# Reading the interface between a minibinder and MsrA

A single leucine on a target helix lies within reach of both helices of the starting binder, amid a patch of nonpolar side chains. The target is peptide methionine sulfoxide reductase MsrA from Acinetobacter baumannii, an enzyme that repairs oxidized methionine, and the design is a 65-residue minibinder. All structures and binding outcomes described here come from computation, not from measurement.

Target sequence: MQQALFGGGCFWCVEAVFLQIRGVEKVTSGYAGGHTTHPTYEQVCQGDTQHAEVVLIDFDEQQVTYSQLLDVFFATHDPTTLNRQGNDIGTQYRSVIYYFNEEQKQAAEHTIQTLKDDDLDIVTELSPAPTFYPAEDYHQNYYEKNPSQGYCNFAIPPKLLKLHSKFQHLMKN

Starting binder sequence: HQTMEELRSRLEFALKLYARNLRALREAIERGDMDEREAEQFEEQMEFYAEEFREILRKMREVAQ

Here is the predicted structure of the unmutated complex.
Amino acid sequence: MQQALFGGGCFWCVEAVFLQIRGVEKVTSGYAGGHTTHPTYEQVCQGDTQHAEVVLIDFDEQQVTYSQLLDVFFATHDPTTLNRQGNDIGTQYRSVIYYFNEEQKQAAEHTIQTLKDDDLDIVTELSPAPTFYPAEDYHQNYYEKNPSQGYCNFAIPPKLLKLHSKFQHLMKN
Amino acid sequence: HQTMEELRSRLEFALKLYARNLRALREAIERGDMDEREAEQFEEQMEFYAEEFREILRKMREVAQ
């Protein structure tokens, strides 16, 4: 069992994607990389904490590899827009990889370089994992719990359809 | 290139997401408080699914020959 820590826009979206992956045992939405401790959603949304919205992924490395999670990550968000994801503007929506060890750092560096070699202007931050602060309980598993929420029904399905189209072999089904 | 089995799975998944969207629309109508912006969002979502279904069906026709 290993952990991965990614930010790629609104954590409801990133959470929904990784919950579909076989070998991912738990996904926890939260905050990391800023200057305040135990931040609330409201504080992070004010845009002055420098926390990113992130997901902490507990995964079985015998069923899915960290490199496969990286491939899913980069395919399901825009890693080329500094401090934004689509219409979500702010440092909390930045593309970021927080690594827990040297092996994860090297895998992330390799994936980023491969994408840059394909002419993508990758702006993803790559940093050692800071303290992770879990978000409030109502944010967890948000997409499933809130089937009529307009933002989710607009923003999440395109990512899930892309996931299914490109990574069907990794999905729980 | 996707097989017919993979395309069927992709279609079923897209239909599931669309059914969720249609449920949200019905609930909004039942509340009776949908404004123009919300209505436009539902229209955009329907166009998104229509394009996805067209692409899947196009690929199924290509595989079926």

That leucine is the target's Leu161, and its nonpolar neighbours are Pro157, Pro158 and Leu160. The binder meets this patch with Phe13 and Leu17 from helix 1, and with Phe48 and Glu52 from helix 2. On one side, binder Ser9 hydrogen-bonds to target His164. On the other, binder Arg20 reaches target Tyr143, Pro147 and Asn153, while binder Ala24 and Glu27 meet Ser148 in a target loop. Gln45, on binder helix 2, rests against target Phe154.

Each mutant is made from the running best and compared with it. Its substitutions are carried forward only if it ranks higher.

## The rim around target Phe154 and Ser148

F42Y ranks slightly higher than the starting design. On binder helix 2, Phe42 has no lasting contact with the target, whereas Tyr42 lies against target Phe154, and neighbouring binder Gln41 now does so too. Tyrosine keeps an aromatic ring and adds a hydroxyl, which may suit a partly exposed position beside another ring. This mutant becomes the running best.

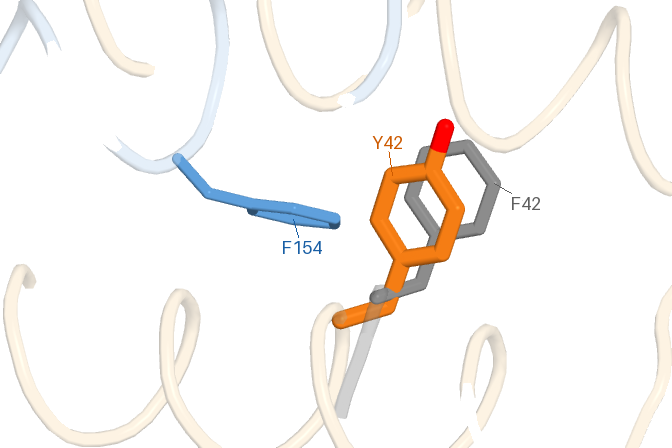
F42Y beside target Phe154, with the old side chain in gray, the new one in orange and the target in blue. Each close-up shows one of several predicted models, with close polar atoms joined by dashes; the text goes by what most predictions agree on, which may be fewer bonds.

Q41T is predicted to destabilize the complex. Threonine still touches target Phe154, but other contacts shift: binder Ser9 loses its hydrogen bond to target His164, Ala24 leaves target Ser148, and Tyr49 replaces Glu52 against target Leu161. Threonine branches close to the backbone and is less comfortable in a helix than glutamine, so it may disturb how helix 2 sits. Gln41 stays.

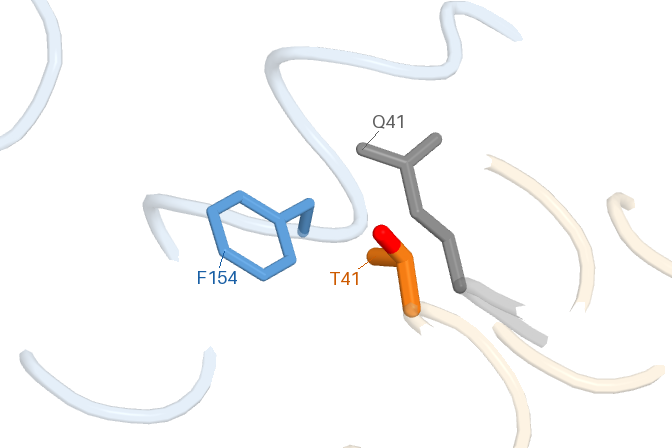
Q41T shown with target Phe154.

With E27N, computed binding is essentially unchanged. The shorter, neutral asparagine on helix 1 hydrogen-bonds to target Ser148 just as glutamate does, suggesting that this contact does not need a negative charge. Elsewhere, a hydrogen bond from binder Gln45 to the backbone of target Asn153 disappears without evident cost. The substitution is not kept.

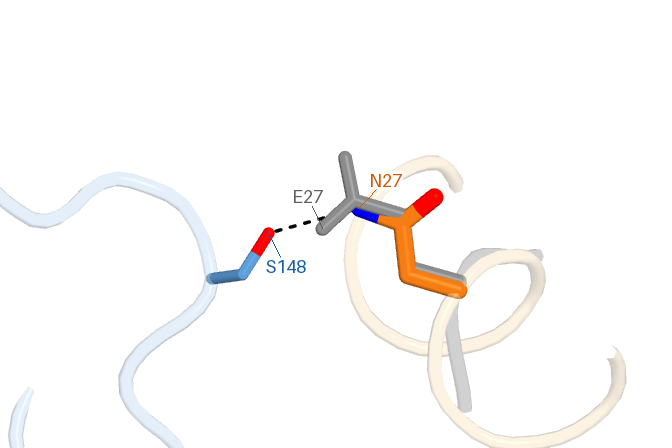
E27N shown with target Ser148.

## Helix 1 along target Leu161 and His164

The predicted effect of L17F is negative. Binder Leu17 fits against target Pro157, Leu160 and Leu161, whereas phenylalanine gives up Leu161 and reaches target Tyr143. Binder Arg20 then loses both its packing against Tyr143 and its hydrogen bond to that residue's backbone, and binder Phe13 loses target Met171. New packing of Arg20 against target Asn153, and of binder Tyr49 against Leu161, does not compensate. The larger ring probably crowds its neighbours, and Leu17 is retained.

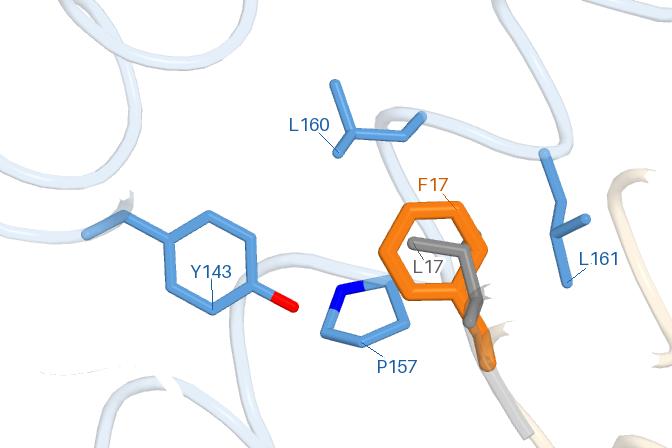
L17F among target Tyr143, Pro157, Leu160 and Leu161.

For E6Q/R10Y/M34L, computed binding goes up slightly. Binder Arg10 only grazes target His164 and Ser165, but Tyr10 settles against both and against Leu161, which binder Glu52 no longer contacts. Gln6 makes less contact with target Gln168 than Glu6 does, and position 34, in the binder's loop, stays off the target. A ring covering the edge of the nonpolar patch is a plausible source of the gain, although no mutant isolates it. All three substitutions enter the running best.

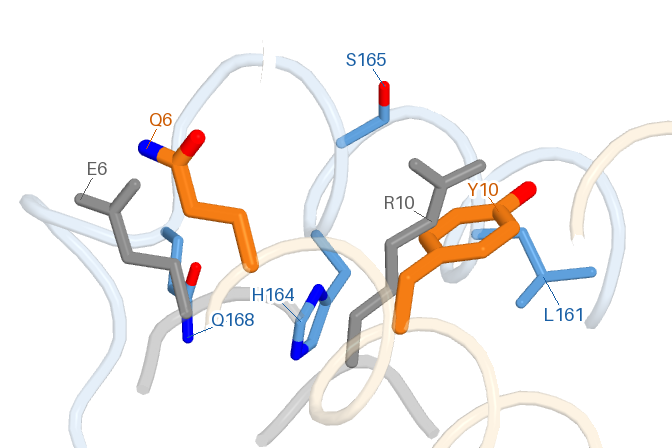
R10Y and E6Q with target Leu161, His164, Ser165 and Gln168.

F13Q ranks lower. Binder Phe13 spans target Leu160, Leu161, His164 and Met171, while glutamine keeps only His164, to which it also hydrogen-bonds. The bonds from binder Ser9 to His164 and from binder Arg20 to the target Tyr143 side chain are lost, although Gln45 gains one to the backbone of target Phe154 and Glu52 returns to Leu161. A new polar contact seems a poor trade for a ring that shields several nonpolar side chains from water. Phe13 stays.

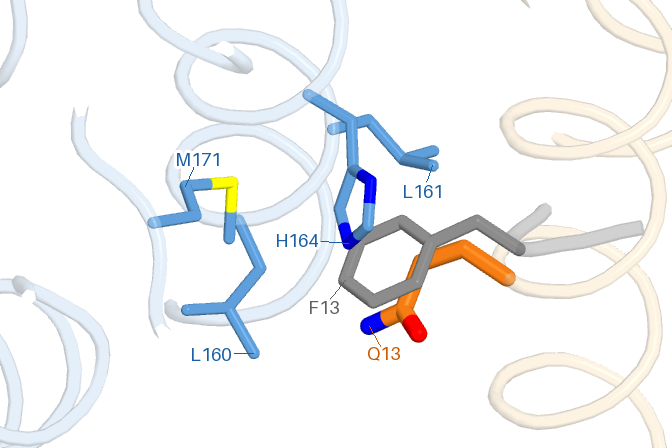
F13Q facing target Leu160, Leu161, His164 and Met171.

## Around target Asn153 and the neighbouring loop

N21Y/R31H/Y49V sends computed binding sharply down. In the running best, binder Asn21, Arg31 and Tyr49 only brush target Asn153, Ser148 and Pro157, respectively. The mutant cannot be placed reliably on the target, so there are no new contacts to interpret. A bulky tyrosine at 21 might crowd the interface, or valine might weaken helix 2, but the light original contacts do not explain so large a loss. None of the three is kept.

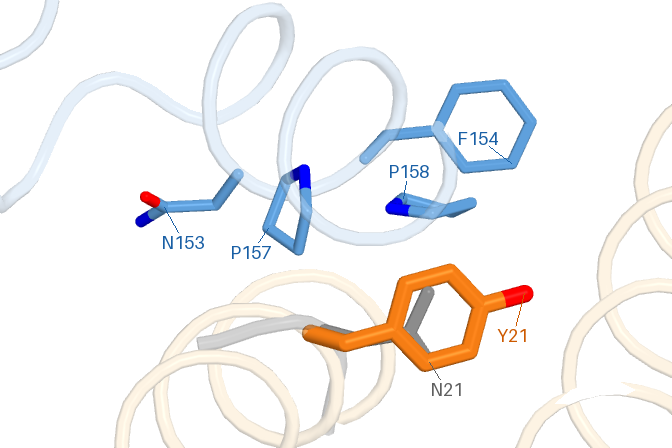
N21Y near target Asn153, Phe154, Pro157 and Pro158, with the old binder laid onto the new pose.

A24S has a neutral predicted effect. Serine on helix 1 sits against target Ser148 as alanine does, with no hydrogen bond gained from its hydroxyl, and binder Gln45 slips off target Phe154. Either small side chain appears acceptable beside the loop, and the running best keeps Ala24.

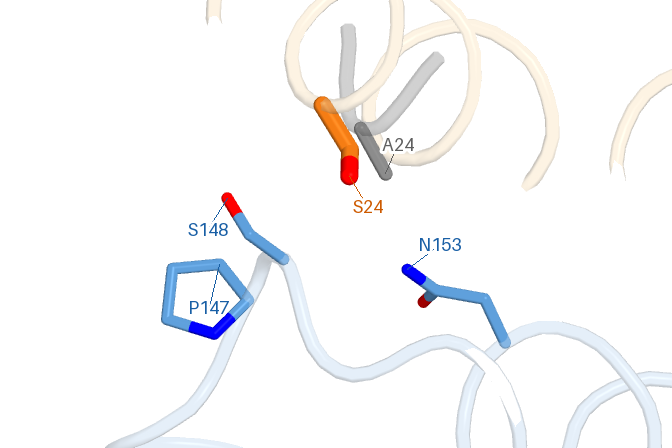
A24S beside target Pro147, Ser148 and Asn153.

S9H/R20V/N21D ranks far lower and is discarded. In the running best, binder Ser9 hydrogen-bonds to target His164 and Gln168. Binder Arg20 bonds to target Asn153 and to both the side chain and backbone of Tyr143, while lying along Tyr143 and Pro147. Valine has neither the reach nor the hydrogen-bond donors for that role, and aspartate puts a charge where Asn21 skims Asn153. Losing the arginine is a likely cause, but the mutant has no dependable modelled position and the three effects cannot be separated.

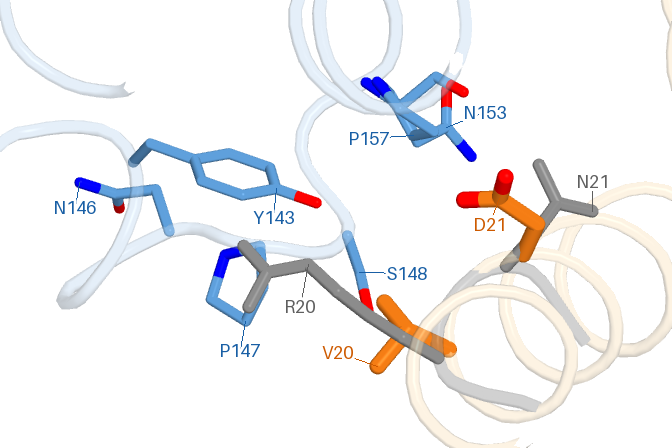
R20V and N21D with target Tyr143, Pro147, Ser148 and Asn153.

## The nonpolar patch and its flanks

Computed binding goes down with F48V. From helix 2, Phe48 covers target Pro158 and Leu161, whereas valine holds no consistent contact with the target. Hydrogen bonds from binder Ser9 to target His164 and from Gln45 to the target Asn153 backbone also go, although binder Tyr42 renews its intermittent contact with Phe154. Valine is nonpolar but apparently too short to bridge the gap, so Phe48 remains.

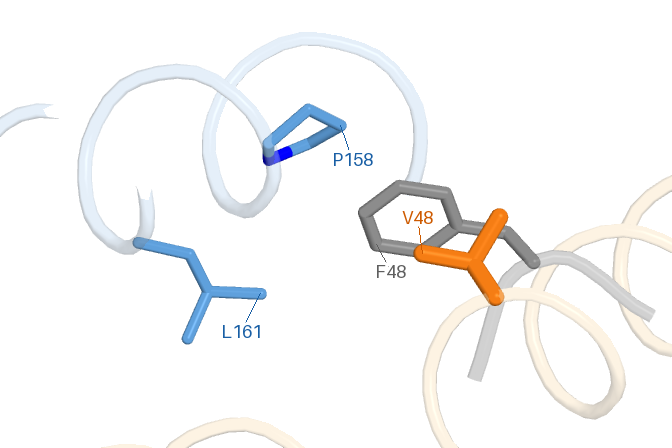
F48V opposite target Pro158 and Leu161.

Y10R/A24Y/Q45M is predicted to destabilize the complex greatly. Binder Arg10 keeps target Ser165 but gives up the tyrosine's contacts with Leu161 and His164. Tyr24 spreads over target Pro147 as well as Ser148, and nearby binder Arg20 loses its hydrogen bonds to the Tyr143 and Asn153 side chains. Met45 still meets target Phe154 but cannot make the glutamine's bond to the Asn153 backbone.

Added contacts from binder Tyr42 to Phe154 and from Tyr49 to Leu161 do not rescue the mutant, which is dropped. One reading is that helix 1 suffers at both ends of its contact surface, losing a ring at 10 while a new one at 24 displaces Arg20.

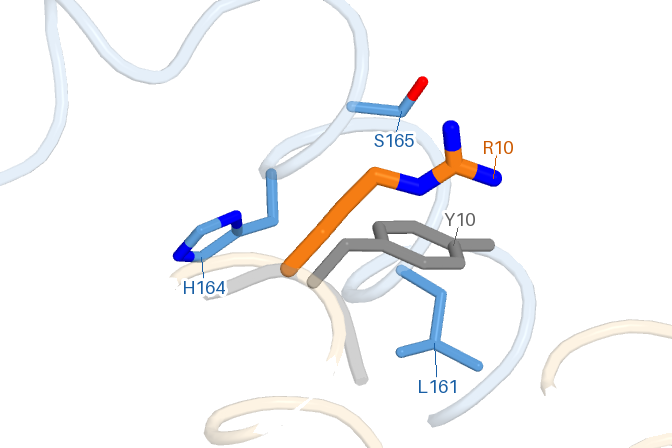
Y10R with target Leu161, His164 and Ser165.

N21M ranks level with the running best. Methionine, like asparagine, makes only glancing contact with target Asn153. Binder Arg20 gains packing against Asn153, and binder Glu38 and Tyr42 against target Phe154, which shows that extra contacts need not bring a better prediction. The substitution is not adopted from this mutant.

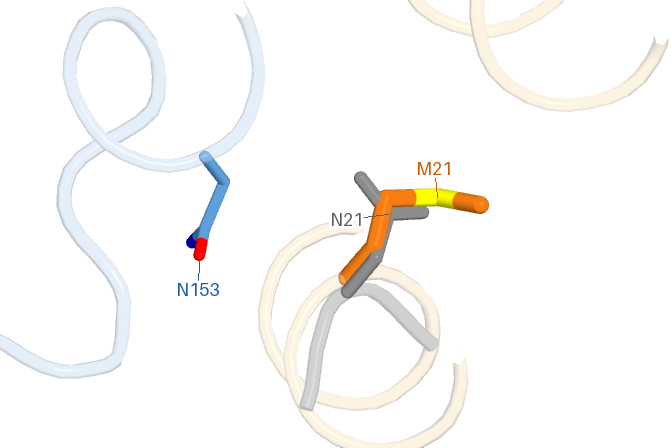
N21M beside target Asn153.

The predicted effect of Y10R/L17N/Q45M is strongly negative. No reliable bound arrangement emerges, so only the old contacts can guide us. Binder Tyr10 and Leu17 both cover target Leu161, and Leu17 also meets Pro157 and Leu160. Charged and polar replacements would probably match this surface poorly. Q45M also removes the amide that bonds to the target Asn153 backbone, but this mutant cannot apportion the loss. The running best is unchanged.

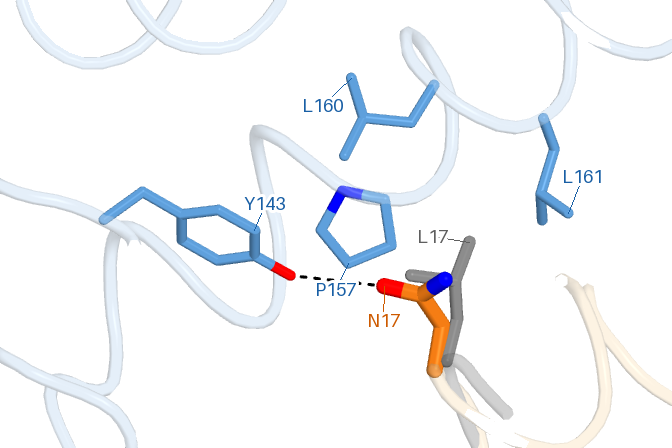
L17N among target Tyr143, Pro157, Leu160 and Leu161.

Q2T/A24N/E27N ranks lower and is set aside. Binder position 2 stays clear of the target with either side chain. Asn24 trades alanine's contact with target Ser148 for a hydrogen bond to the Pro147 backbone, Asn27 fails to hold Ser148, and binder Arg20 loses its bond to the target Tyr143 side chain. Since E27N alone preserves the Ser148 bond in an earlier background, the larger residue at 24 may be what unsettles this region.

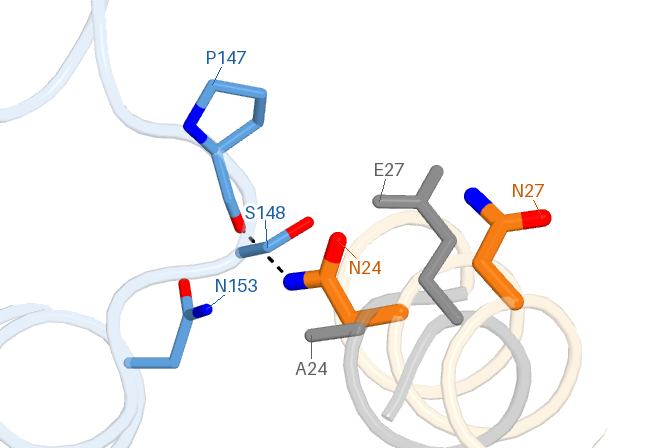
A24N and E27N with target Pro147, Ser148 and Asn153.

## Binder positions near target Asn153 and Phe154

Q45M on its own is predicted to stabilize the complex. Binder Gln45 touches target Phe154 and bonds to the Asn153 backbone, whereas Met45 has no persistent target contact in this model. Binder Asn21 now bonds to that backbone instead. Methionine favors helices and may help the binder settle, but the contacts do not clearly explain the gain. Met45 joins the running best. Both earlier mutants containing it rank far lower, a reminder that a combination can hide a useful substitution.

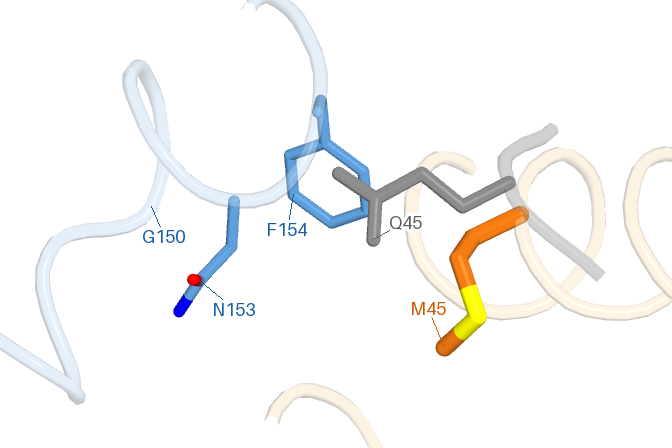
Q45M near target Gly150, Asn153 and Phe154.

M46F leaves computed binding about where it is. Neither methionine nor phenylalanine at this helix 2 position engages the target, and the other contacts are unchanged, as one might expect for an exchange of nonpolar residues outside the interface. The running best does not change.

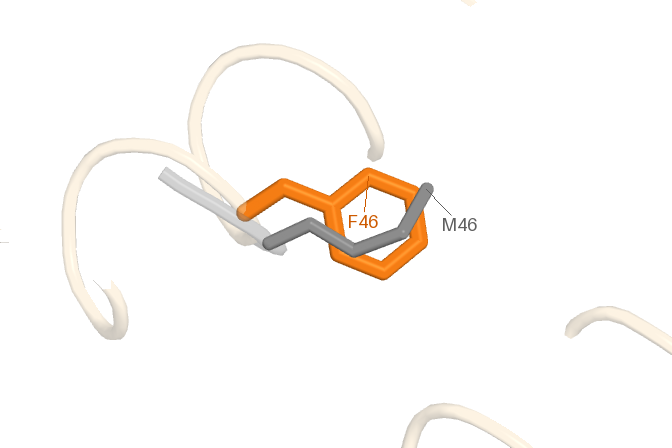
M46F on the binder, with no target residue close enough to be drawn.

N21M/D35S/M46F ranks higher and becomes the running best. Binder Met21 keeps contact with target Asn153 but gives up the asparagine's backbone hydrogen bond. Position 35 in the binder's loop and position 46 remain off the target, so the contacts offer no clear explanation. M46F alone is neutral, as is N21M when position 45 is still glutamine, and D35S is never tested alone. The gain could come from the loop, from Met21 in its new surroundings, or from the combination.

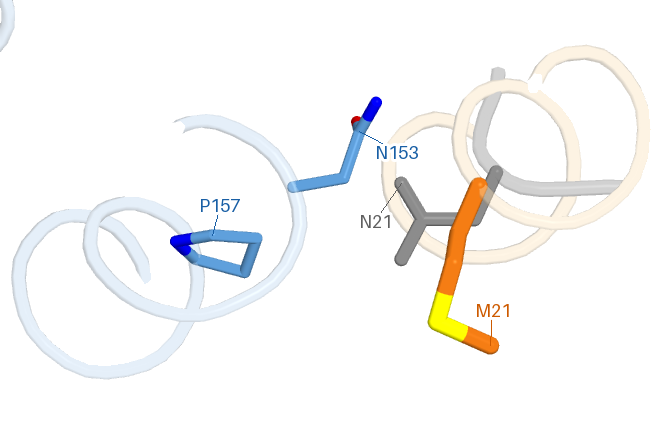
N21M with target Asn153 and Pro157.

## Helix 1 from target Tyr143 to Met171

With R20Q/A24T/M45D, computed binding falls steeply. The mutant finds no trustworthy placement and is not kept. Glutamine is shorter than arginine and uncharged, so it is unlikely to reproduce binder Arg20's bonds to target Tyr143 and Asn153. Threonine adds a branch where Ala24 meets target Ser148, and aspartate puts a charge where Met45, in the running best, now lies against target Phe154. Any of these could contribute.

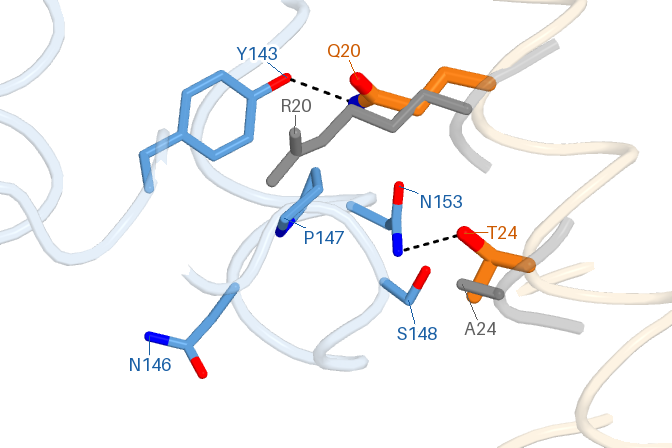
R20Q and A24T with target Tyr143, Asn146, Pro147, Ser148 and Asn153.

F13H has a negative predicted effect. Histidine touches and hydrogen-bonds to target His164 but loses the phenylalanine's contacts with Leu160, Leu161 and Met171. A new contact between binder Ala14 and Leu161 does not make up the difference. The pattern echoes F13Q and suggests that the position needs a large nonpolar surface, which a smaller, polar ring cannot supply. Phe13 is retained.

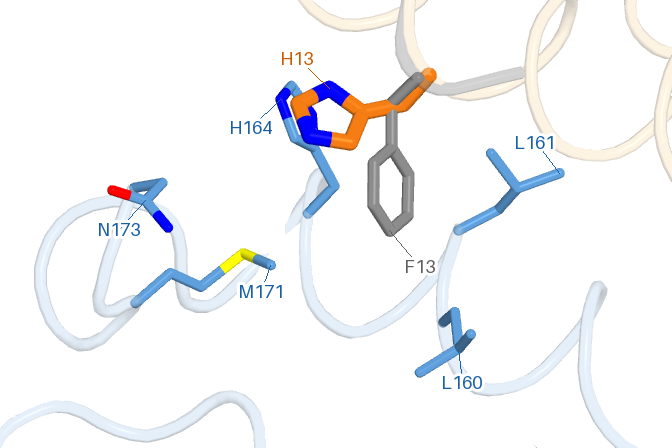
F13H facing target Leu160, Leu161, His164 and Met171.

## The whole interface

The overall best design carries E6Q/R10Y/N21M/M34L/D35S/F42Y/Q45M/M46F. It ranks far higher than the start, and its interface is predicted with confidence.

Final binder sequence: HQTMEQLRSYLEFALKLYARMLRALREAIERGDLSEREAEQYEEMFEFYAEEFREILRKMREVAQ

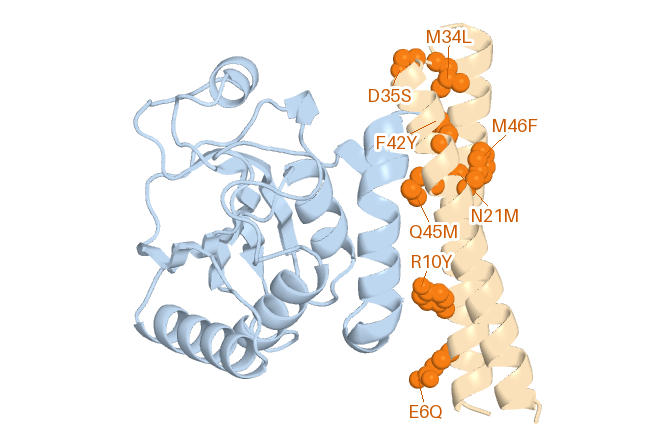
The final complex, with the target in pale blue, the binder in pale orange and the side chains that differ from the start as orange spheres.

The predictions favor a binder that covers the patch around target Leu161 with nonpolar side chains of fitting size. That means phenylalanine at 13, reaching across to target Met171, leucine at 17 against Pro157 and Leu160, and phenylalanine at 48 over Pro158. Single substitutions support each of these choices. Tyrosine at 10 extends the cover toward target His164 and Ser165, though its support comes only from combined mutants.

On the flanks, the favored design has arginine at 20 bonding to target Tyr143 and Asn153, and serine at 9 bonding to His164 and Gln168, neither of them tested alone. Beside target Ser148, it has a small residue at 24 and a hydrogen-bonding one at 27. Binder Gln41, Tyr42 and Met45 gather around target Phe154, and Met21 rests on Asn153.

The predictions argue against polar residues at 13, a bulky ring at 17, and short branched side chains at 41 and 48. Less directly, they also disfavor replacing Arg20, making position 17 polar, or putting anything larger than serine at 24. Against this target, they favor preserving the nonpolar cover over exchanging it for a new hydrogen bond.